The chemical problem at this site was how to cover a largely greasy surface while satisfying the polar groups around it. The target, a glutaredoxin domain-containing protein from Emiliania huxleyi, presented leucine, isoleucine, valine and methionine side chains across its helices and strands, bordered by backbone groups and a few charges. All structures and outcomes here were predicted by computation, and none came from a binding experiment.

Target sequence: DSEIDVLRKNRIAQMKARAQLRSAWLAKGHGVYAALSGEGALLSELPKHERAVVLFGSRGAPSHLTEALHLHLRQLSVVHVETYFAHLDAEEAPLISSMVELAELPTLLLCEGGRVTGQLAGVDRTFTTEGVAYELGQRGLVH

Starting minibinder, 74 residues: RRRRFFLTRRQRRRFLRFIRRARRRSGAFSDPDALYEALFMLLTIVFVLNGFTEEEFEAEASRILDELFDEAFR

Backbone model:
């Protein structure tokens, strides 16, 4: 094989590996913005995903910020299939909600290695979808 | 100095109800070890949302869960 043929083979292999990764992520349920039915579903779902972002917000106290975050995460879920995106209503999470300050919601739970490792607080209505992606990328949650 | 975390009586009852329900159902949480790990994750979420670091909550989460499981399985 010529040196050019070796380089072409390597490029094709890289493209195939990326396609296989994307396929595997889609098979896990990535590529959608999932509605978690309760805190039990959250607890069973998170270990399945290397990276996840979960909007934790109150359905009973709707806000323009919450709606904006839903739109941001829905858009990001289609683009960043390497990451699991979901939302959980505080009304469906009685254990968690009984132990946190609900006035601090909505917030984004950041999950790595199947565990919650942090939150992205302080996102306001001035953030664009790209701004949210940037903050997530800085924290290793999207590529 | 380490921060301490205590469940109220009401919160404790909610945890016990959750554990007892999970034991009655078929599924991932019917195994006590899997349930313990899931509830450890739940407390981690609570601690993160209250501004604790992972290092700060480790001993407190274990203490709380050990007490709850002792009661639920006795």
């Amino acid at each position: 094989d010529s040196e050019i043929d070796v380089l072409r083979k390597n490029r094709i292999a890289q493209m195939k590996a990326r396609a296989q990764l994307r396929s595997a992520w889609l098979a896990k349920g990535h590529g959608v913005y999932a509605a978690l039915s309760g805190e039990g579903a959250l607890l069973s779902e998170l270990p399945k995903h290397e990276r996840a972002v979960v909007l934790f917000g109150s359905r009973g106290a709707p806000s323009h910020l919450t709606e904006a975050l839903h739109l941001h995460l829905r858009q990001l879920s289609v683009v960043h299939v390497e990451t699991y995106f979901a939302h959980l209503d505080a009304e469906e999470a009685p254990l968690i909600s009984s132990m946190v300050e609900l006035a601090e919601l909505p917030t984004l739970l950041l999950c790595e290695g199947g565990r919650v490792t942090g939150q992205l607080a302080g996102v306001d209505r001035t953030f664009t979808t790209e701004g949210v992606a940037y903050e997530l990328g800085q924290r290793g949650l999207v590529h | 100095r380490r921060r301490r975390f205590f469940l109220t009586r009401r919160q404790r009852r909610r945890f016990l109800r959750f554990i007892r329900r999970a034991r009655r159902r078929s599924g991932a949480f019917s195994d006590p070890d899997a349930l313990y790990e899931a509830l450890f994750m739940l407390l981690t979420i609570v601690f993160v949302l209250n501004g604790f670091t992972e290092e700060e909550f480790e001993a407190e989460a274990s203490r709380i869960l050990d007490e709850l499981f002792d009661e639920a399985f006795r």

The binder began with helix 2 lying across this surface and helix 1 beside the target's Leu95 and Met99. Each round started from the best design so far, and substitutions were kept only when predicted to stabilize the complex. Residues belong to the binder unless marked as the target's.

## Round 1: Met41, Leu43 and Thr44

Changing methionine 41 to valine, leucine 43 to tyrosine and threonine 44 to tyrosine was predicted to destabilize the complex severely. In helix 2, Met41 had rested on target Leu43, Leu46 and Pro47, binder Leu43 had touched target Met99, and Thr44 had grazed target Val116. The variant could not be placed reliably, so crowding by the two rings remained only a guess.

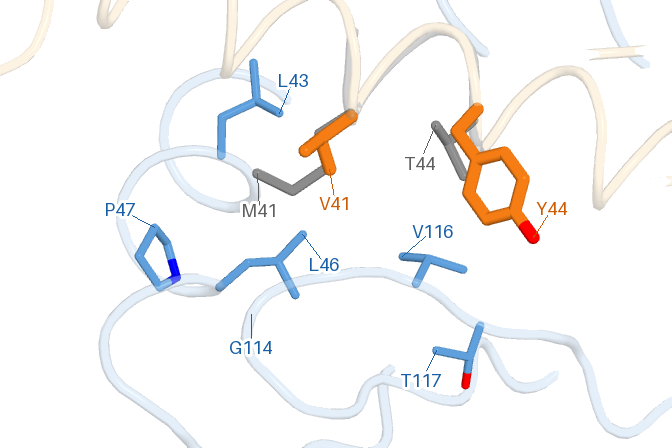
Methionine 41 to valine and threonine 44 to tyrosine (old side chains gray, new orange) near target Leu43, Pro47 and Val116 (blue). Dashes in these pictures mark polar contacts in a single prediction; some don't hold up in repeat predictions, and the text doesn't count them.

## Round 2: Gln11 and Ile45

Glutamine 11 to arginine with isoleucine 45 to alanine lowered predicted stability. In helix 1, arginine preserved the hydrogen bond to target Ser98's backbone and the contact with target Met99. Ile45 had reached target Ile96, Leu109 and Val116, whereas alanine reached only the last, probably leaving hydrophobic space unfilled.

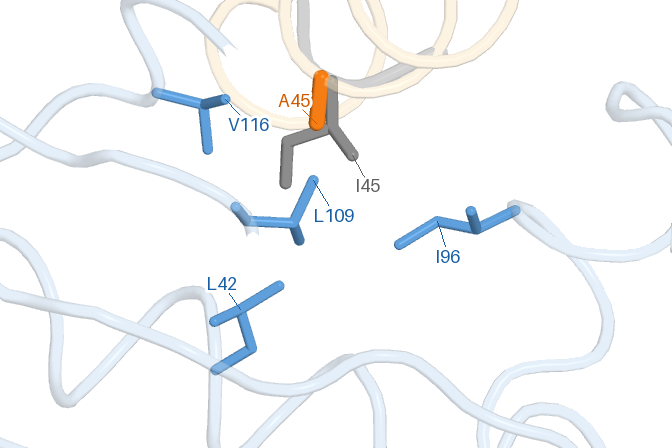
Isoleucine 45 to alanine beside target Ile96, Leu109 and Val116.

## Round 3: Arg14, Phe15 and Leu42

Arginine 14 to tyrosine, phenylalanine 15 to tyrosine and leucine 42 to glycine together greatly destabilized the modelled complex. Position 14 traded a hydrogen bond to target Pro94's backbone for packing, and Tyr15 still covered target Leu95 and Met99. Glycine was the likeliest culprit: it gave up nearly all of Leu42's contact with target Leu43, Leu95 and Ile96, and it tends to loosen helices.

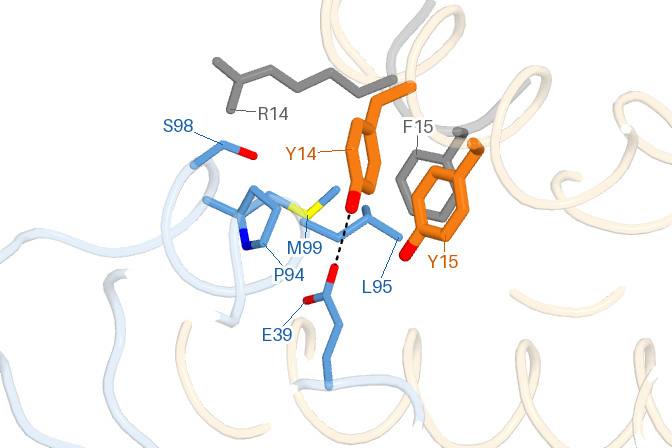
Phenylalanine 15 to tyrosine and arginine 14 to tyrosine near target Pro94, Leu95 and Met99.

## Round 4: Leu42 and Leu43

Substituting leucine 42 to isoleucine and leucine 43 to lysine was predicted to be strongly destabilizing. Between them, these leucines had covered target Leu43, Leu95, Ile96 and Met99. No trustworthy arrangement emerged for the variant, though altered branching and a new charge could each have suited that oily patch poorly.

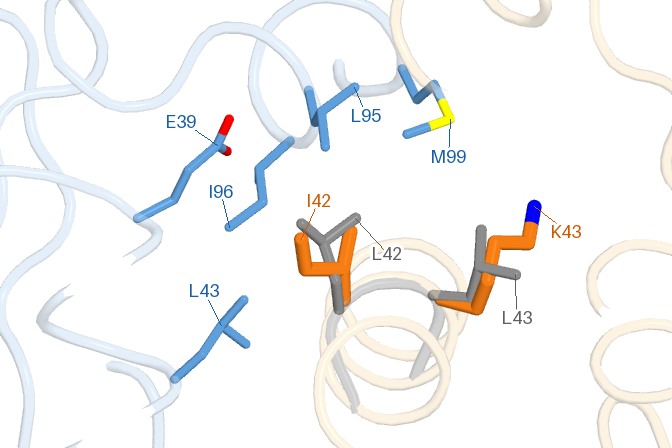
Leucine 42 to isoleucine and leucine 43 to lysine near target Leu43, Leu95, Ile96 and Met99.

## Round 5: Ala38, Leu42 and Leu49

With alanine 38 to histidine, leucine 42 to asparagine and leucine 49 to glutamine, computed stability fell sharply. Ala38 and Leu42 had shared target Leu43, while Leu49 had nestled against target Phe56, Val100 and Leu109. The new geometry was uncertain, but burying polar groups against these side chains would presumably cost hydration with little return.

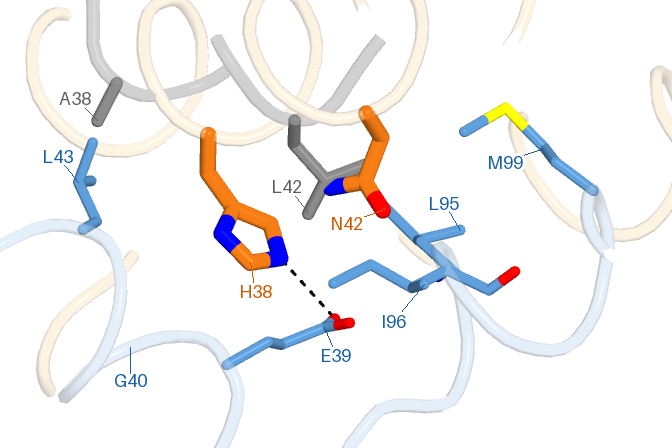
Leucine 42 to asparagine and alanine 38 to histidine near target Leu43, Leu95 and Ile96.

## Round 6: Gln11 and Phe15

Glutamine 11 to arginine, now paired with phenylalanine 15 to asparagine, was predicted to destabilize the complex greatly. Arginine again kept the bond to target Ser98's backbone. Asparagine only skimmed target Leu95 and Met99, which the phenyl ring had covered, suggesting that a short amide was a poor replacement for that broad nonpolar face.

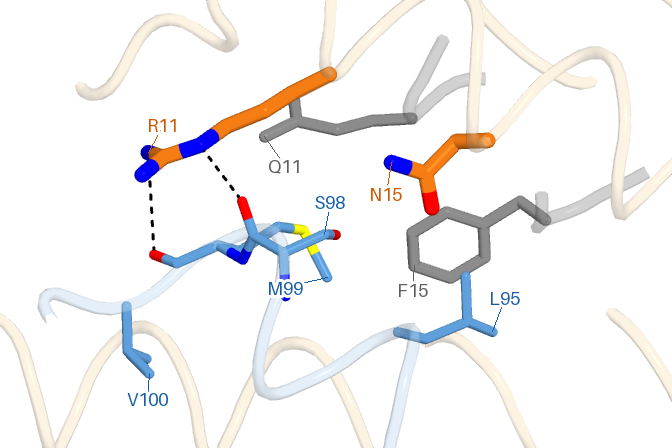
Glutamine 11 to arginine and phenylalanine 15 to asparagine beside target Leu95, Ser98 and Met99.

## Round 7: Leu7 and Val46

Leucine 7 to valine and valine 46 to glutamate brought a large predicted destabilization. Loop residue 7 lost only a glancing contact with target Met99. Glu46 stayed against that methionine but left target Ile96, while Phe5, Gln11 and Phe15 all slipped off the methionine. A carboxylate in this hydrophobic cluster plausibly disturbed its neighbors.

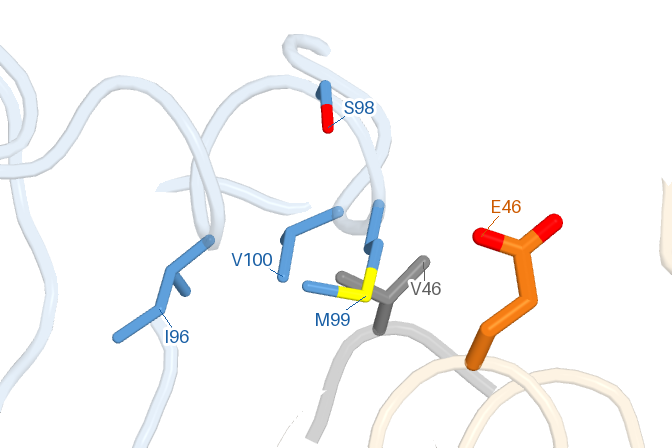
Valine 46 to glutamate near target Ile96, Met99 and Val100.

## Round 8: Phe5, Phe29 and Leu49

Phenylalanine 5 to isoleucine, phenylalanine 29 to leucine and leucine 49 to histidine left the modelled complex far less stable. In the loops, position 5 let go of target Met99, and position 29 now merely brushed target Gly40, Leu43 and Ser44. His49 hydrogen-bonded to target Glu104 but lost target Phe56 and Leu109. The new bond apparently could not repay so much lost packing.

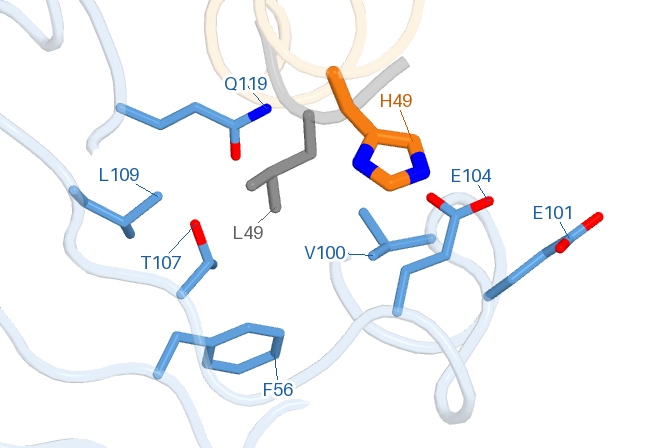
Leucine 49 to histidine among target Phe56, Val100, Glu104 and Leu109.

## Round 9: Thr44 and Asn50

Threonine 44 to serine with asparagine 50 to arginine was predicted to stabilize the complex, and both were carried forward. Where threonine had only grazed target Val116, serine hydrogen-bonded to its backbone. Arg50 lost asparagine's bond to target Met99's backbone, while Val46 gained target Val100 and Val48 gained target Thr117. Dropping the methyl group may have let helix 2 settle toward the target's strand, although neither substitution was tested alone.

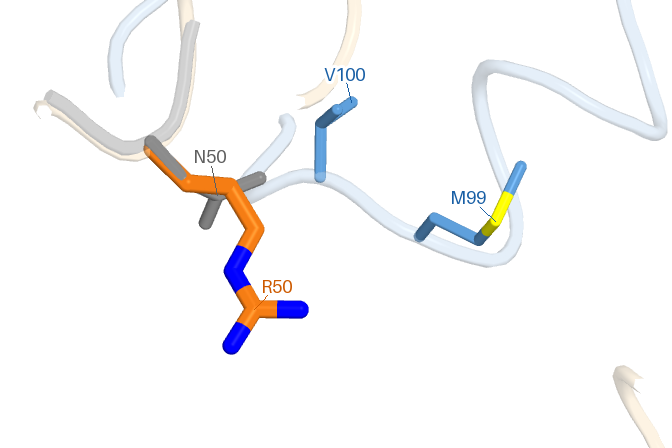
Asparagine 50 to arginine beside target Met99 and Val100.

## Round 10: Arg2, Met41 and Val46

Arginine 2 to serine, methionine 41 to isoleucine and valine 46 to leucine left predicted stability essentially unchanged, so none was kept. Position 2 made no lasting contact either way. Ile41 added target Pro47, but Leu46 lost target Val100 and Gln11 lost its bond to target Ser98. Gains and losses may have cancelled.

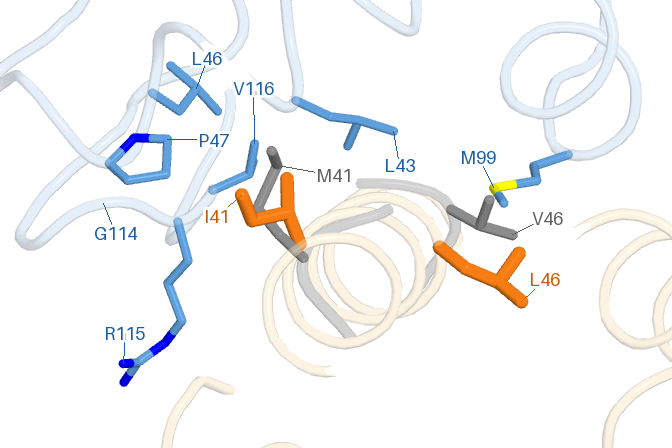
Methionine 41 to isoleucine and valine 46 to leucine near target Leu43, Pro47 and Met99.

## Round 11: Phe15 and Met41

Changing phenylalanine 15 to glutamate and methionine 41 to phenylalanine destabilized the computed complex. Glu15 found a hydrogen bond to target Ser98 but abandoned target Leu95, and Phe41 exchanged target Arg115 for target Leu42. As with asparagine earlier, a polar residue at 15 probably sacrificed useful hydrophobic cover.

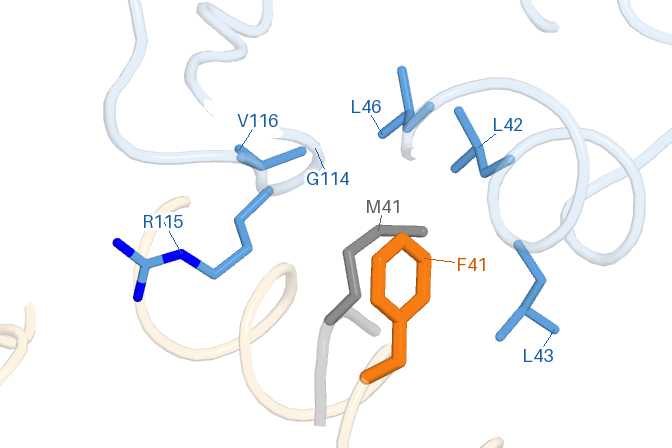
Methionine 41 to phenylalanine near target Leu42, Leu43, Leu46 and Arg115.

## Round 12: Gln11, Phe40 and Ser44

Glutamine 11 to serine, phenylalanine 40 to tyrosine and serine 44 to valine were together predicted to be destabilizing. Ser11 still bonded to target Ser98 but no longer reached target Met99, and position 40 lost its faint contact with target Arg115. Valine had no hydroxyl to offer target Val116's backbone, which likely contributed.

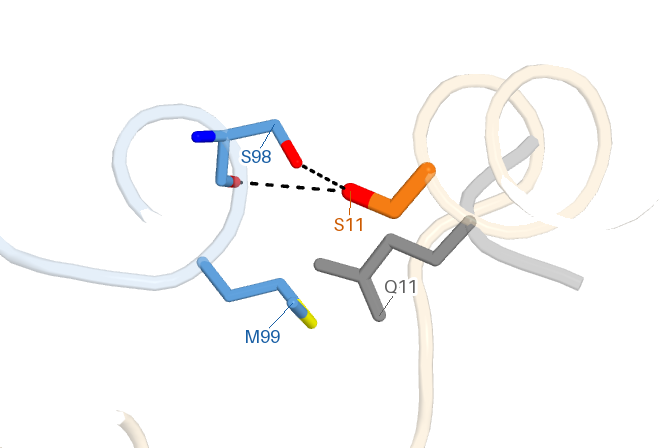
Glutamine 11 to serine beside target Ser98 and Met99.

## Round 13: Leu7 and Val48

Leucine 7 to methionine and valine 48 to isoleucine were neutral in the prediction and were not retained. Position 7 remained at the fringe of target Met99. Isoleucine lay along target Val116 through Gln119 just as valine had, so this strand seemed to accept an extra carbon without rewarding it.

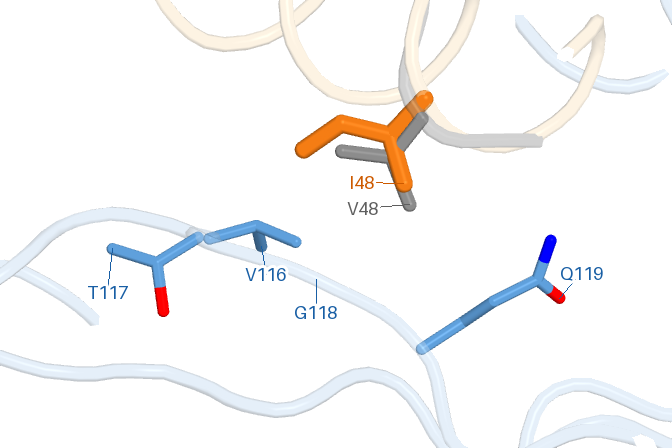
Valine 48 to isoleucine along target Val116, Thr117, Gly118 and Gln119.

## Round 14: Gln11, Phe40 and Phe57

After glutamine 11 to leucine, phenylalanine 40 to aspartate and phenylalanine 57 to tryptophan, predicted stability dropped steeply. Leu11 touched target Ser98 and Met99, but its side chain could not hydrogen-bond. Asp40 made no persistent contact, and in helix 3, Trp57 only brushed target Arg115, where phenylalanine had packed. Any of these changes could have mattered.

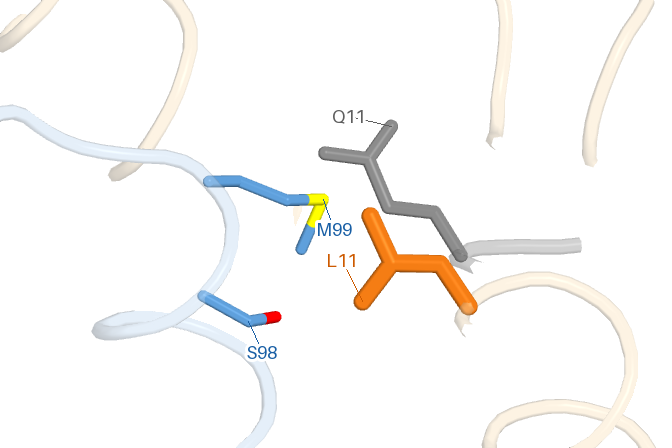
Glutamine 11 to leucine beside target Ser98 and Met99.

## Round 15: Ser44, Val46 and Glu58

Serine 44 to threonine, valine 46 to serine and glutamate 58 to aspartate strongly destabilized the modelled complex. Threonine again missed the bond to target Val116's backbone despite its hydroxyl, hinting that branching interfered. Ser46 lost target Val100 and set a polar group against target Met99, while the shorter Asp58 lost a marginal contact with target Arg115.

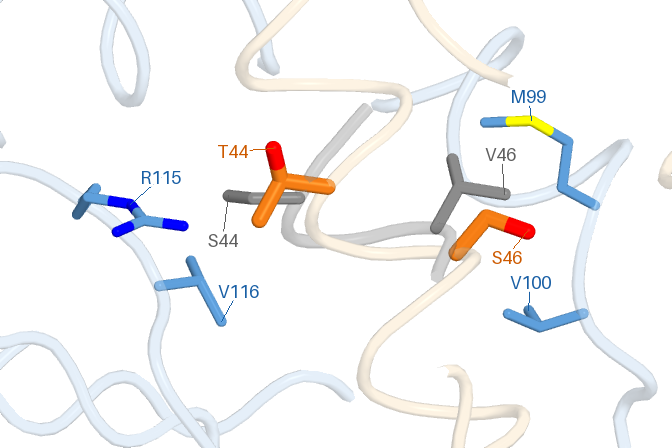
Valine 46 to serine and serine 44 to threonine near target Met99, Val100 and Val116.

## Round 16: Gln11 and Ser44

Combining glutamine 11 to arginine with serine 44 to phenylalanine was predicted to destabilize the complex severely. Arg11 retained glutamine's contacts, but Phe44 forfeited the bond to target Val116 and hardly touched the strand. Ala38, Ile45 and Val46 also lost target Leu43, Leu109 and Val100, respectively, as though the ring had displaced helix 2.

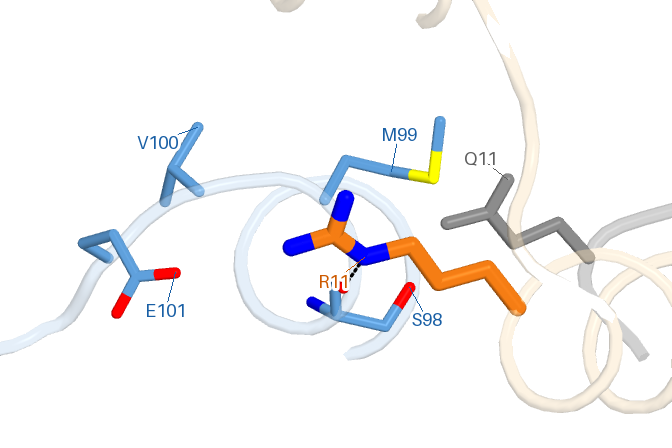
Glutamine 11 to arginine near target Ser98, Met99 and Glu101.

## Round 17: Phe18, Met41 and Ile45

Phenylalanine 18 to tyrosine, methionine 41 to isoleucine and isoleucine 45 to valine stabilized the predicted complex, and all three entered the best design so far. Tyr18 stayed on target Leu95, and Ile41 exchanged target Leu46 for target Pro47. Unlike alanine, Val45 kept target Ile96, Leu109 and Val116, and Ser44 now packed against the last as well. Compact branched residues may have seated helix 2 more snugly, but the credit could not be divided.

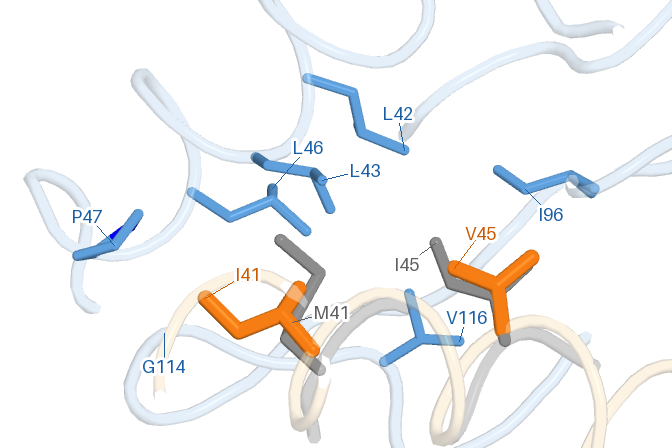
Methionine 41 to isoleucine and isoleucine 45 to valine near target Leu43, Pro47, Ile96 and Val116.

## Round 18: Phe40, Ser44 and Leu49

Phenylalanine 40 to tyrosine, serine 44 to proline and leucine 49 to alanine caused a large loss of computed stability. No dependable placement was found, so the reasons were inferred. Phe40 had been peripheral, but proline would remove the hydroxyl bonded to target Val116 and strain helix 2, and alanine would probably fall short of target Phe56, Val100 and Leu109.

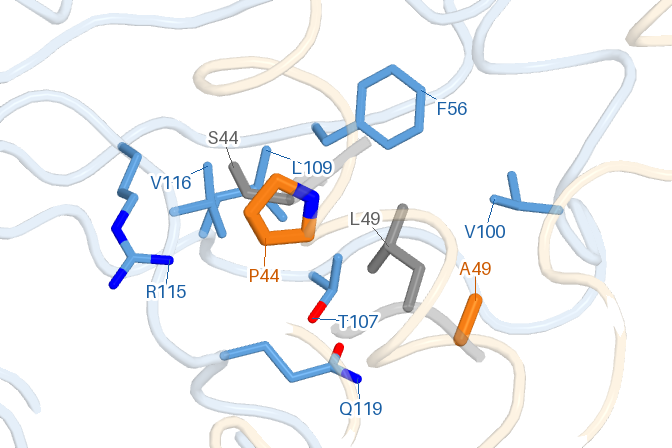
Leucine 49 to alanine and serine 44 to proline, overlaid on the earlier design's pose, near target Phe56, Leu109 and Val116.

## Round 19: Arg50 and Glu54

Arginine 50 to asparagine with glutamate 54 to alanine was predicted to be heavily destabilizing. By now Arg50 hydrogen-bonded to target Met99's backbone, and asparagine did likewise. The clearer loss lay in helix 3, where alanine removed Glu54's salt bridge to target Arg115 and most of its contact with target Thr117. Ile41 also left that arginine, so losing the charge pair was the likelier cause.

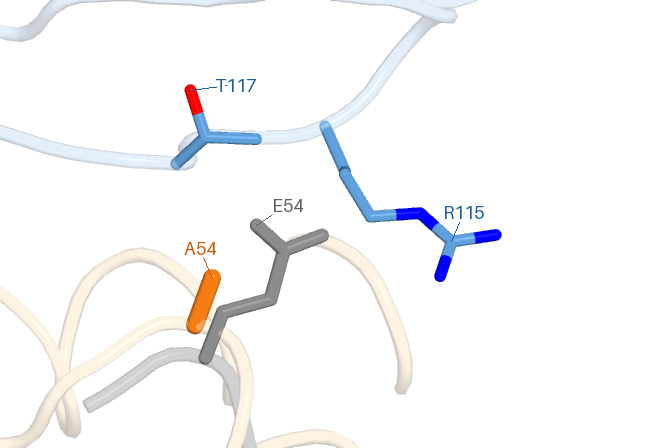
Glutamate 54 to alanine beside target Arg115 and Thr117.

## What the predictions favored

The best design overall came from round 17, and its confidently modelled complex was predicted to be far more stable than the starting one. It carried phenylalanine 18 to tyrosine, methionine 41 to isoleucine, threonine 44 to serine, isoleucine 45 to valine and asparagine 50 to arginine.

Final sequence: RRRRFFLTRRQRRRFLRYIRRARRRSGAFSDPDALYEALFILLSVVFVLRGFTEEEFEAEASRILDELFDEAFR

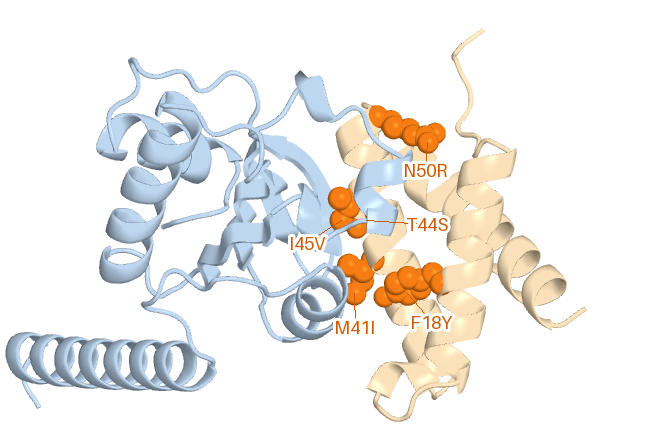
The final complex, with the target pale blue, the binder pale orange and side chains that differ from the start as orange spheres.

Because substitutions always came in groups, preferences at single positions remained inferences. The predictions favored an aliphatic face on helix 2: Ile41 and Leu42 around target Leu43, Val45 against target Ile96 and Leu109, Val46 on target Met99, valine or isoleucine at 48 along the strand, and Leu49 reaching target Phe56. Aromatic rings at 15 and 18 covered target Leu95, and Phe29 covered target Gly40 and Leu43.

Around that core, they favored well-placed polar partners: a small serine at 44 for target Val116's backbone, Gln11 and Arg50 for the backbone of target Ser98 and Met99, and Glu54 and Glu58, alongside Phe57, for target Arg115. The changes to avoid, by these predictions, were polar or charged residues at 15, 42, 46 and 49, shrinking 42, 45 or 49 to glycine or alanine, a ring or branched side chain at 44, and removing the acid at 54.